# Ranking minibinder variants against a winged helix-turn-helix regulator

The target is a winged helix-turn-helix transcriptional regulator from Alphaproteobacteria.

Target sequence: MPNAIRLLATLADPTRAAILDRLRTGPASVSDLVALLPISQPAVSQQLARLREDGLVTAKVQGARRIYQIDPAGFGPLRAWLSRFWETNLDAFRQAAEDDASQAASRGPVQPPACPVPPPEKRQDP

Starting binder sequence: SPRAALLEMVRKAAPTLFKAFAGDIKEAAEAKAEENKGNPPVASVIRSQLSEILNNPKRRAAFIEQMTQKEFKDVLASQ

In silico complex, binder last:
């Protein structure tokens, strides 16, 4: 998972996050990003170079301008990371809903607390 | 500590992360709810968990903490 952690670090930077958020709505040049964001042109250029190195954006020459866009393939490690945990969490929520429905229809089993030490209720009464 | 640094990094990335993948998360939740369409209360819970994770900062933080704990263990194991 080193690639997902590196990408998370990229998303944690507010300047790179703002650039990516704009590029999600469509391709843009450096000038477009500078015009829309309260970020200096050298900062935008530096962060675009970083994003390109990370594989998160690509640049194409279009006429006299360089146009940047999201590279969806660069987000694959993050998508895979989210899919693993998202599926697991949805299954846990599904199970809790089934337990609640069963409990509402009949007296369901008492759910024990998530505790690393077993309750001593049965064997500790002398 | 390395764990605390990772958690802080993920917490900073969370707004961008969920914004960037809101569509993917929504599609995954809808697909999972469709798998459970024969059990409407369960399908409804699956959809409501999507809304809570996307729109509730406290639930988002708990979800991120779970993800970070598992990934931190995997990173340590790979070192």
């Amino acid at each position: 998972m080193p690639n997902a952690i590196r990408l998370l670090a990229t998303l944690a930077d507010p300047t790179r996050a703002a650039i990516l958020d704009r590029l999600r709505t469509g391709p843009a040049s450096v000038s477009d990003l500078v015009a829309l964001l309260p970020i200096s042109q050298p900062a935008v250029s530096q962060q675009l170079a970083r994003l390109r190195e990370d594989g998160l954006v690509t640049a194409k020459v279009q006429g006299a301008r360089r146009i940047y866009q999201i590279d969806p393939a660069g987000f694959g490690p993050l998508r895979a990371w989210l899919s693993r945990f998202w599926e697991t969490n949805l299954d846990a929520f599904r199970q809790a809903a089934e337990d609640d429905a069963s409990q509402a229809a009949s007296r369901g089993p008492v759910q024990p607390p998530a505790c690393p030490v077993p309750p001593p209720e049965k064997r500790q009464d002398p | 500590s390395p764990r605390a640094a990772l958690l802080e990094m993920v917490r900073k990335a969370a707004p961008t992360l969920f914004k960037a993948f809101a569509g993917d998360i929504k599609e995954a939740a809808e697909a999972k709810a469709e798998e459970n369409k024969g059990n409407p209360p369960v399908a409804s819970v699956i959809r409501s968990q999507l809304s809570e994770i996307l729109n509730n900062p406290k639930r988002r933080a708990a979800f991120i903490e779970q993800m970070t704990q598992k990934e931190f263990k995997d990173v340590l194991a790979s070192q």

Every structure here, and every gain, loss or tie, is a computational estimate rather than a measurement.

## 1. N39M

Problem: Binder N39 sits in a loop and grazes target E98. How does N39M affect binding?

Solution: Predicted binding suffers, and the starting design remains the running best. The variant has no reliable placement on the target. Asparagine may suit the loop's shape better than methionine does.

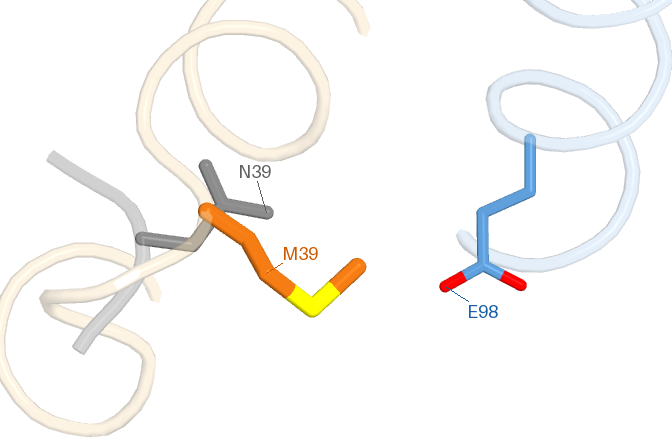
N39M beside target E98, with the old side chain in gray, the new one in orange and the target residue in blue. Only one of the repeated predictions is pictured each time, with dashes for its possible hydrogen bonds; the description keeps to bonds found in a majority of the models.

## 2. A20L

Problem: Binder A20, in helix 1, only just reaches target R24. Is the binder improved by A20L?

Solution: It appears so in the model, and A20L joins the running best. The leucine packs against target L11, R24 and F75, probably filling space that alanine leaves empty. The binder shifts, giving up the contact from its L17 to target L8 and a backbone hydrogen bond between its K19 and target R24.

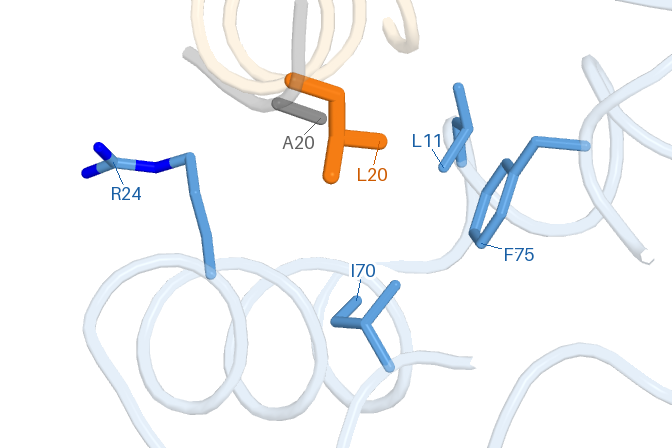
A20L with target L11, R24, I70 and F75.

## 3. K12Y

Problem: Binder K12, in helix 1, rests against target A12. Does K12Y make the association less stable?

Solution: Yes, the association is predicted to be less stable, so K12 stays. No dependable pose emerges. A rigid aromatic ring may fit poorly where the flexible lysine lies along the target helix.

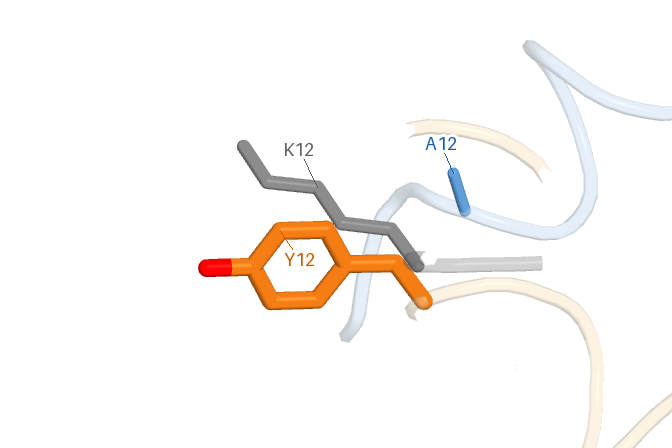
K12Y beside target A12.

## 4. L17F/I46H

Problem: Binder L17, in helix 1, contacts target L11 and L78, while binder I46, in helix 2, contacts target R94. Would L17F/I46H bind more weakly than the running best, or more strongly?

Solution: Far more weakly, by prediction, and both mutations are dropped. The variant cannot be placed with confidence. Phenylalanine could crowd the target's leucines, and histidine is a polar substitute for isoleucine, but their effects cannot be separated.

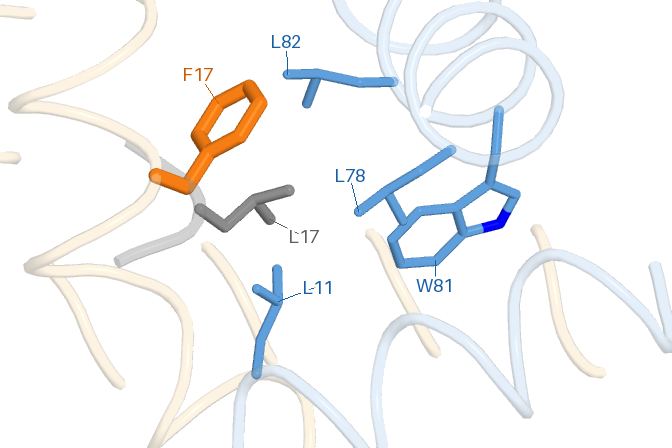
L17F, laid onto the earlier design's pose, with target L11, L78, W81 and L82.

## 5. I25Y

Problem: Binder I25, in helix 1, meets target W86 through packing and a backbone hydrogen bond. Would I25Y make the binder better?

Solution: Probably not; predicted binding looks unchanged, and I25 stays. Tyrosine still lies against W86. Binder A29 gains target L90 while binder A13 loses target L8, so the larger ring seems merely to redistribute the packing.

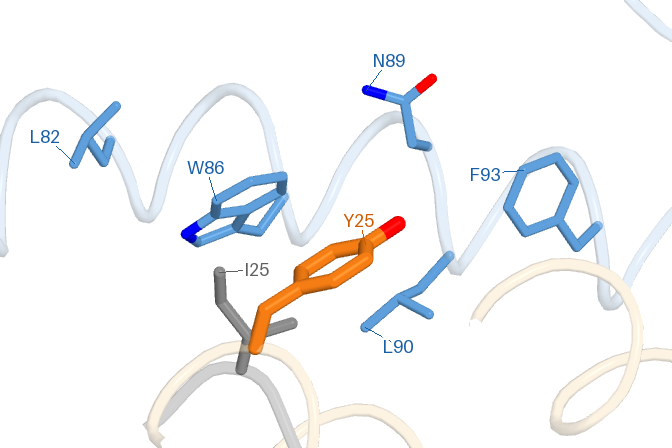
I25Y with target L82, W86, N89, L90 and F93.

## 6. M9W/F63D

Problem: Binder M9, in helix 1, touches target L8 and A9. Binder F63, in helix 3, sits against target F85, W86 and N89. In the model, does M9W/F63D tighten or loosen the complex?

Solution: It loosens the modelled complex, and neither mutation is kept. The pose becomes uncertain. Aspartate would put a charge against aromatic rings, and tryptophan may be too bulky at position 9; either could be responsible.

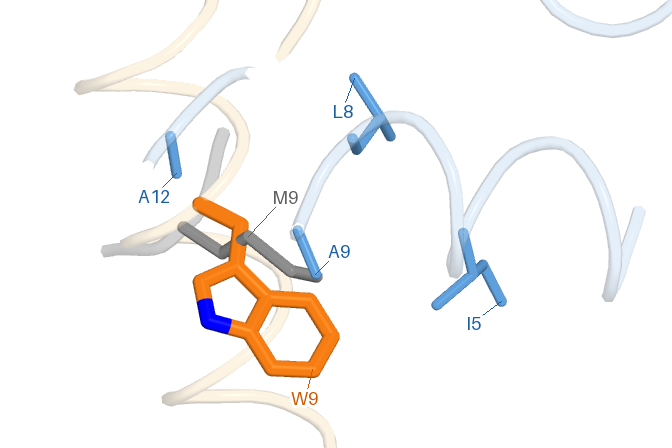
M9W with target I5, L8, A9 and A12.

## 7. N36Y

Problem: Binder N36, in helix 1, brushes target R94 and E98. What effect does N36Y have on binding?

Solution: Predicted binding is essentially unaltered, so N36 stays. Tyrosine packs against R94 and hydrogen-bonds to it, while binder F63 and I64 gain target F93 and F85, respectively. The added contacts do not explain the tie.

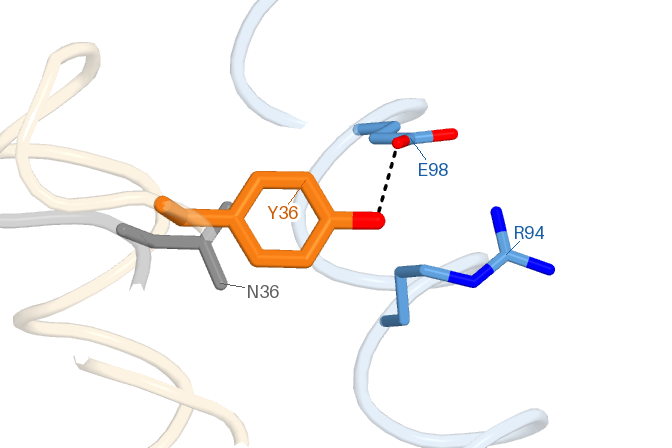
N36Y with target R94 and E98.

## 8. F21V/A28M

Problem: In helix 1, binder F21 nestles among target F75, L78, R79 and L82, while binder A28 skims target W86 and L90. Does F21V/A28M improve the binder?

Solution: It appears not; the prediction hardly changes, and the running best stands. Valine retains only L82, methionine reaches target S83, and binder L50 loses target W86. New packing may offset lost packing, though neither mutation is tested alone.

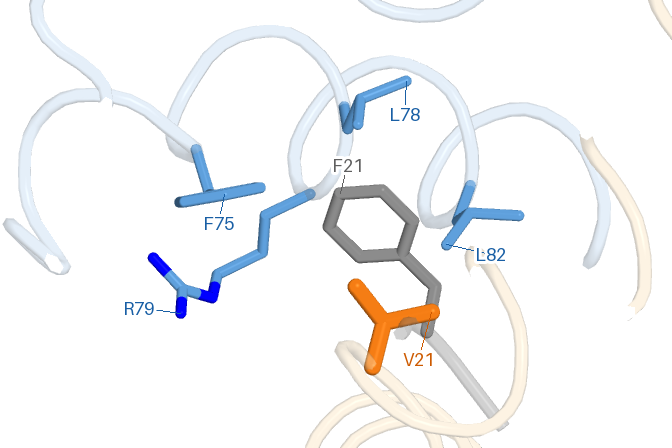
F21V with target F75, L78, R79 and L82.

## 9. F21N/L50Y

Problem: Binder F21 contacts target F75, L78, R79 and L82, and binder L50, in helix 2, contacts target W86. Does F21N/L50Y destabilize the association?

Solution: Yes, computed stability falls, and the pair is discarded. Asparagine retains only L82, while tyrosine keeps the W86 contact. A polar amide probably suits this greasy patch less than phenylalanine or valine does, although L50Y may contribute.

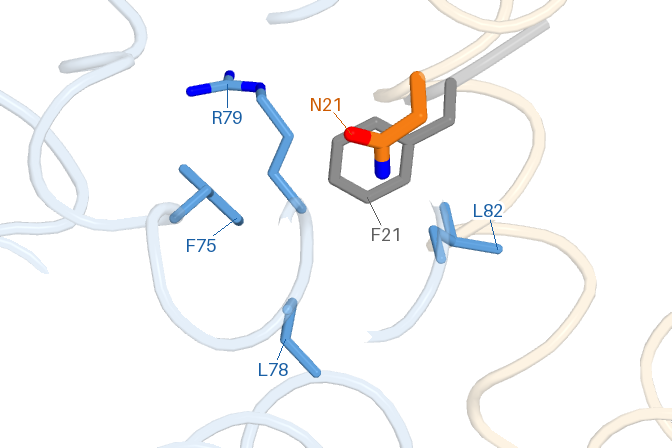
F21N with target F75, L78, R79 and L82.

## 10. V42M/E71L

Problem: Binder V42, in helix 2, touches target A97 and E98. Binder E71, in helix 3, packs against and hydrogen-bonds to target W81, and forms a salt bridge with target R84. Would V42M/E71L bind more weakly or more strongly than the running best?

Solution: Far more strongly, the model predicts, and it becomes the running best. In a shifted pose, M42 lies against target R94 and L71 against W81. Binder K70 also gains packing with W81, and binder D74 hydrogen-bonds to it, while binder F21 and L50 lose target L78 and W86, respectively. Better nonpolar packing plausibly outweighs the lost salt bridge, but the credit belongs to the pair.

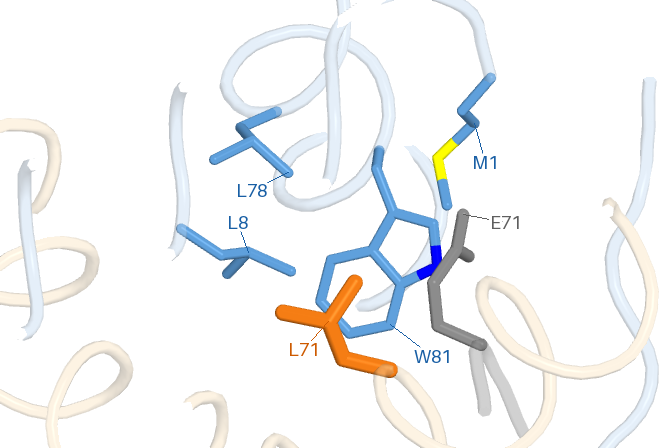
E71L with target M1, L8, L78 and W81, the old binder laid onto the new pose.

## 11. K19Y/M42Q

Problem: Binder K19, in helix 1, forms a salt bridge with target D21, and binder M42 leans on target R94. Would K19Y/M42Q make a better binder?

Solution: Probably not; it looks far worse in the model and is set aside. Tyrosine only grazes target R24, and glutamine makes no consistent contact. As the pose shifts, binder V45 reaches R94, binder R59 pairs with target D100, and target W86 trades binder A29 for L50. These gains apparently cannot replace the K19 salt bridge and the methionine's packing.

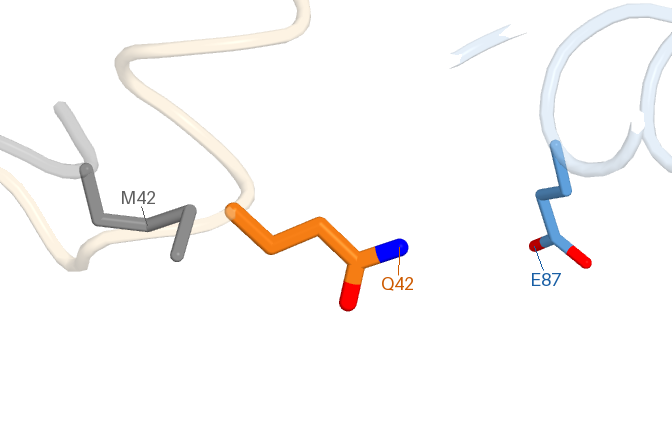
M42Q with target E87, the old binder laid onto the new pose.

## 12. K19E/Q66I

Problem: Binder K19 pairs with target D21, while binder Q66, in helix 3, lightly touches target F85 and N89. Does K19E/Q66I tighten or loosen the modelled complex?

Solution: It loosens the modelled complex greatly, so the running best stands. The pose shifts: E19 rests against target R24, I66 meets target F85 and F93, and binder L50 regains target W86. Replacing the salt bridge with a like charge near D21 is a plausible cause, though Q66I cannot be ruled out.

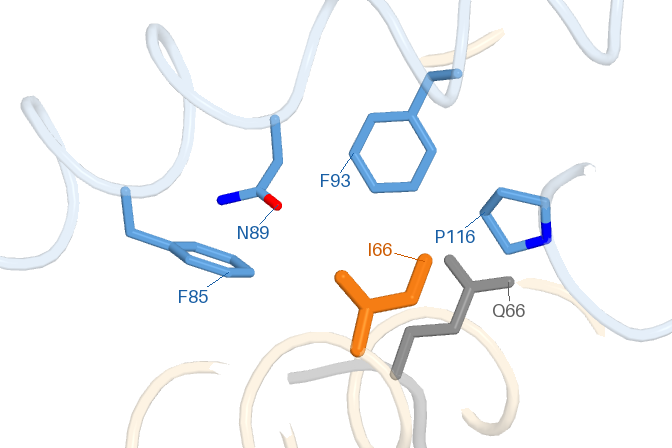
Q66I with target F85, N89, F93 and P116, the old binder laid onto the new pose.

## 13. K70E

Problem: Binder K70, in helix 3, lies against target W81 and F85. How does K70E affect binding?

Solution: Binding is predicted to suffer, and K70 stays. Glutamate keeps F85 but loses W81, and the pose shifts, reshuffling contacts along binder helix 1. Lysine's longer hydrocarbon stem and positive tip probably suit aromatic rings better than a carboxylate does.

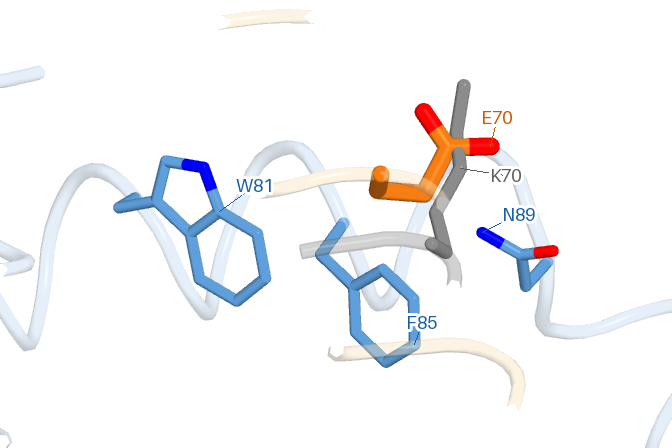
K70E with target W81, F85 and N89, the old binder laid onto the new pose.

## 14. L50W

Problem: Binder L50, in helix 2, now makes only glancing contact with target W86. Is the binder improved by L50W?

Solution: It appears not; predicted binding is about the same, and L50 stays. Tryptophan does pack against W86, but that ring already has several binder partners, so another may add little.

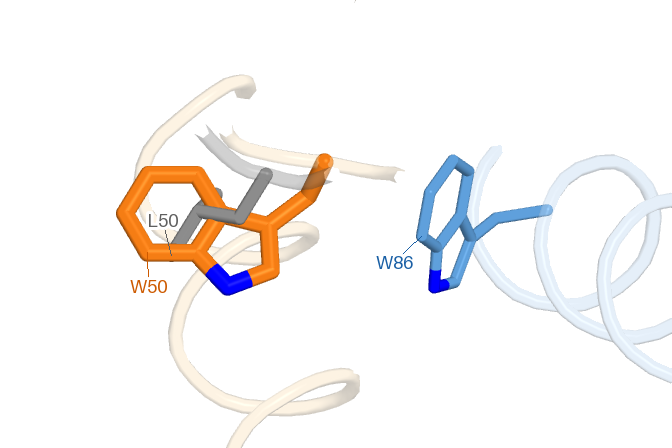
L50W beside target W86.

## 15. I53V/M67F

Problem: Binder I53, in helix 2, contacts target W86, and binder M67, in helix 3, contacts target L82 and F85. Does I53V/M67F make the association less stable?

Solution: Yes, much less stable by prediction, and neither mutation is kept. Valine has no lasting target contact, while phenylalanine touches target W81, L82 and F85. Target L82 gains binder L17 and F21 but loses binder I25. The shorter valine may leave a gap, or the rigid ring may disturb packing that methionine accommodates.

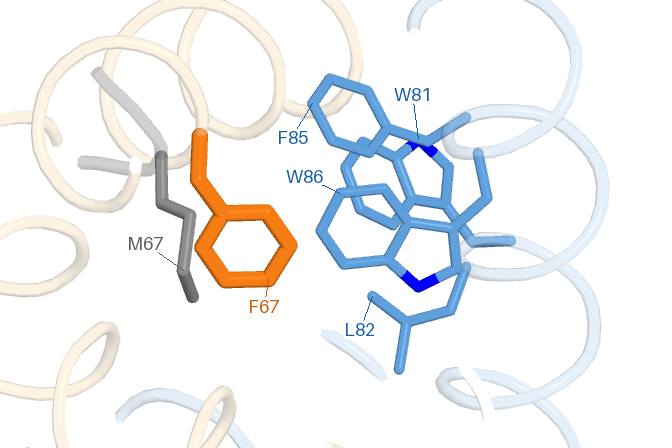
M67F with target W81, L82, F85 and W86.

## 16. M42Q

Problem: Binder M42, in helix 2, packs against target R94. Would M42Q alone bind more weakly than the running best, or more strongly?

Solution: Much more weakly, according to the model, so M42 stays. Glutamine still touches R94, but the pose shifts. Binder T16 and A29 lose target L11 and W86, respectively, while binder F21 gains target L82. Since the two side chains are similar in length, methionine's nonpolar character probably matters. This mutation could also account for much of the loss in variant 11.

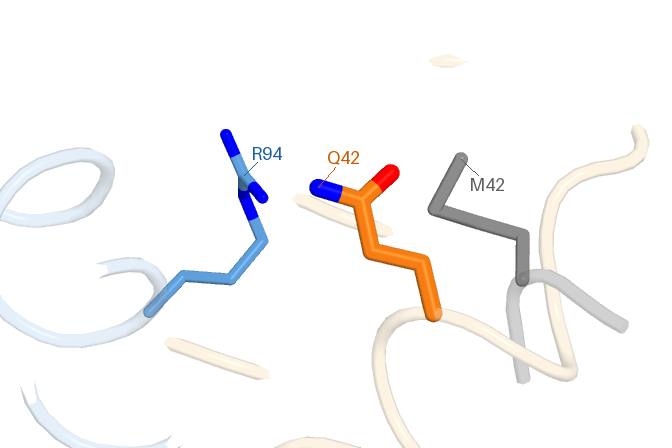
M42Q with target R94, the old binder laid onto the new pose.

## 17. P41Y

Problem: Binder P41, in helix 2, has no consistent contact with the target. Would P41Y make the binder better?

Solution: Probably, yes; predicted binding improves, and P41Y joins the running best. Tyrosine reaches target A97 and the target loop residue P112, although binder L20 loses contact with target L20. The ring likely helps by extending the interface to surface that proline cannot reach.

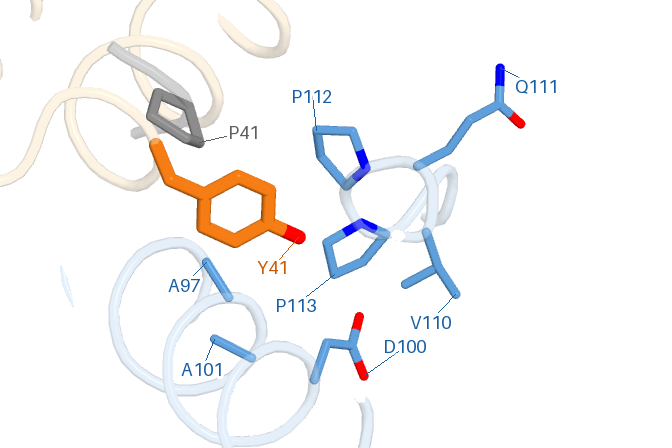
P41Y with target A97, D100, A101, V110, Q111, P112 and P113.

## What the target wants

The best design overall carries A20L/P41Y/V42M/E71L. It ranks far above the start, and its interface is confidently predicted.

Final binder sequence: SPRAALLEMVRKAAPTLFKLFAGDIKEAAEAKAEENKGNPYMASVIRSQLSEILNNPKRRAAFIEQMTQKLFKDVLASQ

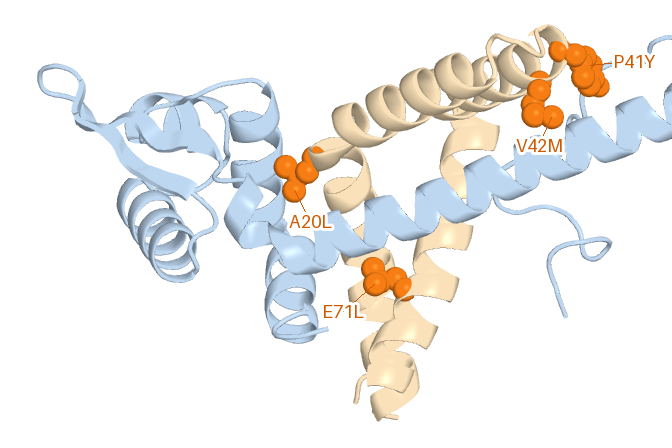
The final complex, with the target in pale blue, the binder in pale orange and the side chains that differ from the start as orange spheres.

The predictions favor a broad nonpolar face on binder helix 1. Its M9, A13 and L17 cover the patch around target L8 and L11, its L20 and F21 meet target F75, and its I25 and A29 meet target W86. Leucine does better than alanine at position 20. Salt bridges flank this face, linking binder K19 to target D21, binder D24 to target R79, and binder K32 to target E87 and D91.

On binder helix 2, the predictions favor tyrosine at 41, reaching target A97 and P112, and a long, nonpolar methionine at 42 against target R94. Binder V45 and Q49 cover target F93, and binder I53 meets target W86. On helix 3, binder F63, M67, K70 and L71 supply hydrocarbon surface for target W81, F85 and W86, with binder D74 hydrogen-bonding to W81.

The clearest substitutions to avoid in the binder are glutamine at 42, glutamate at 70, tyrosine at 12 and methionine at 39. Paired mutations also caution, less directly, against losing K19, putting polar groups at 21, 46 or 63, shortening I53, or placing bulky rings at 9, 17 or 67. Aromatic replacements at 25, 36 and 50 are tolerated but bring no predicted gain.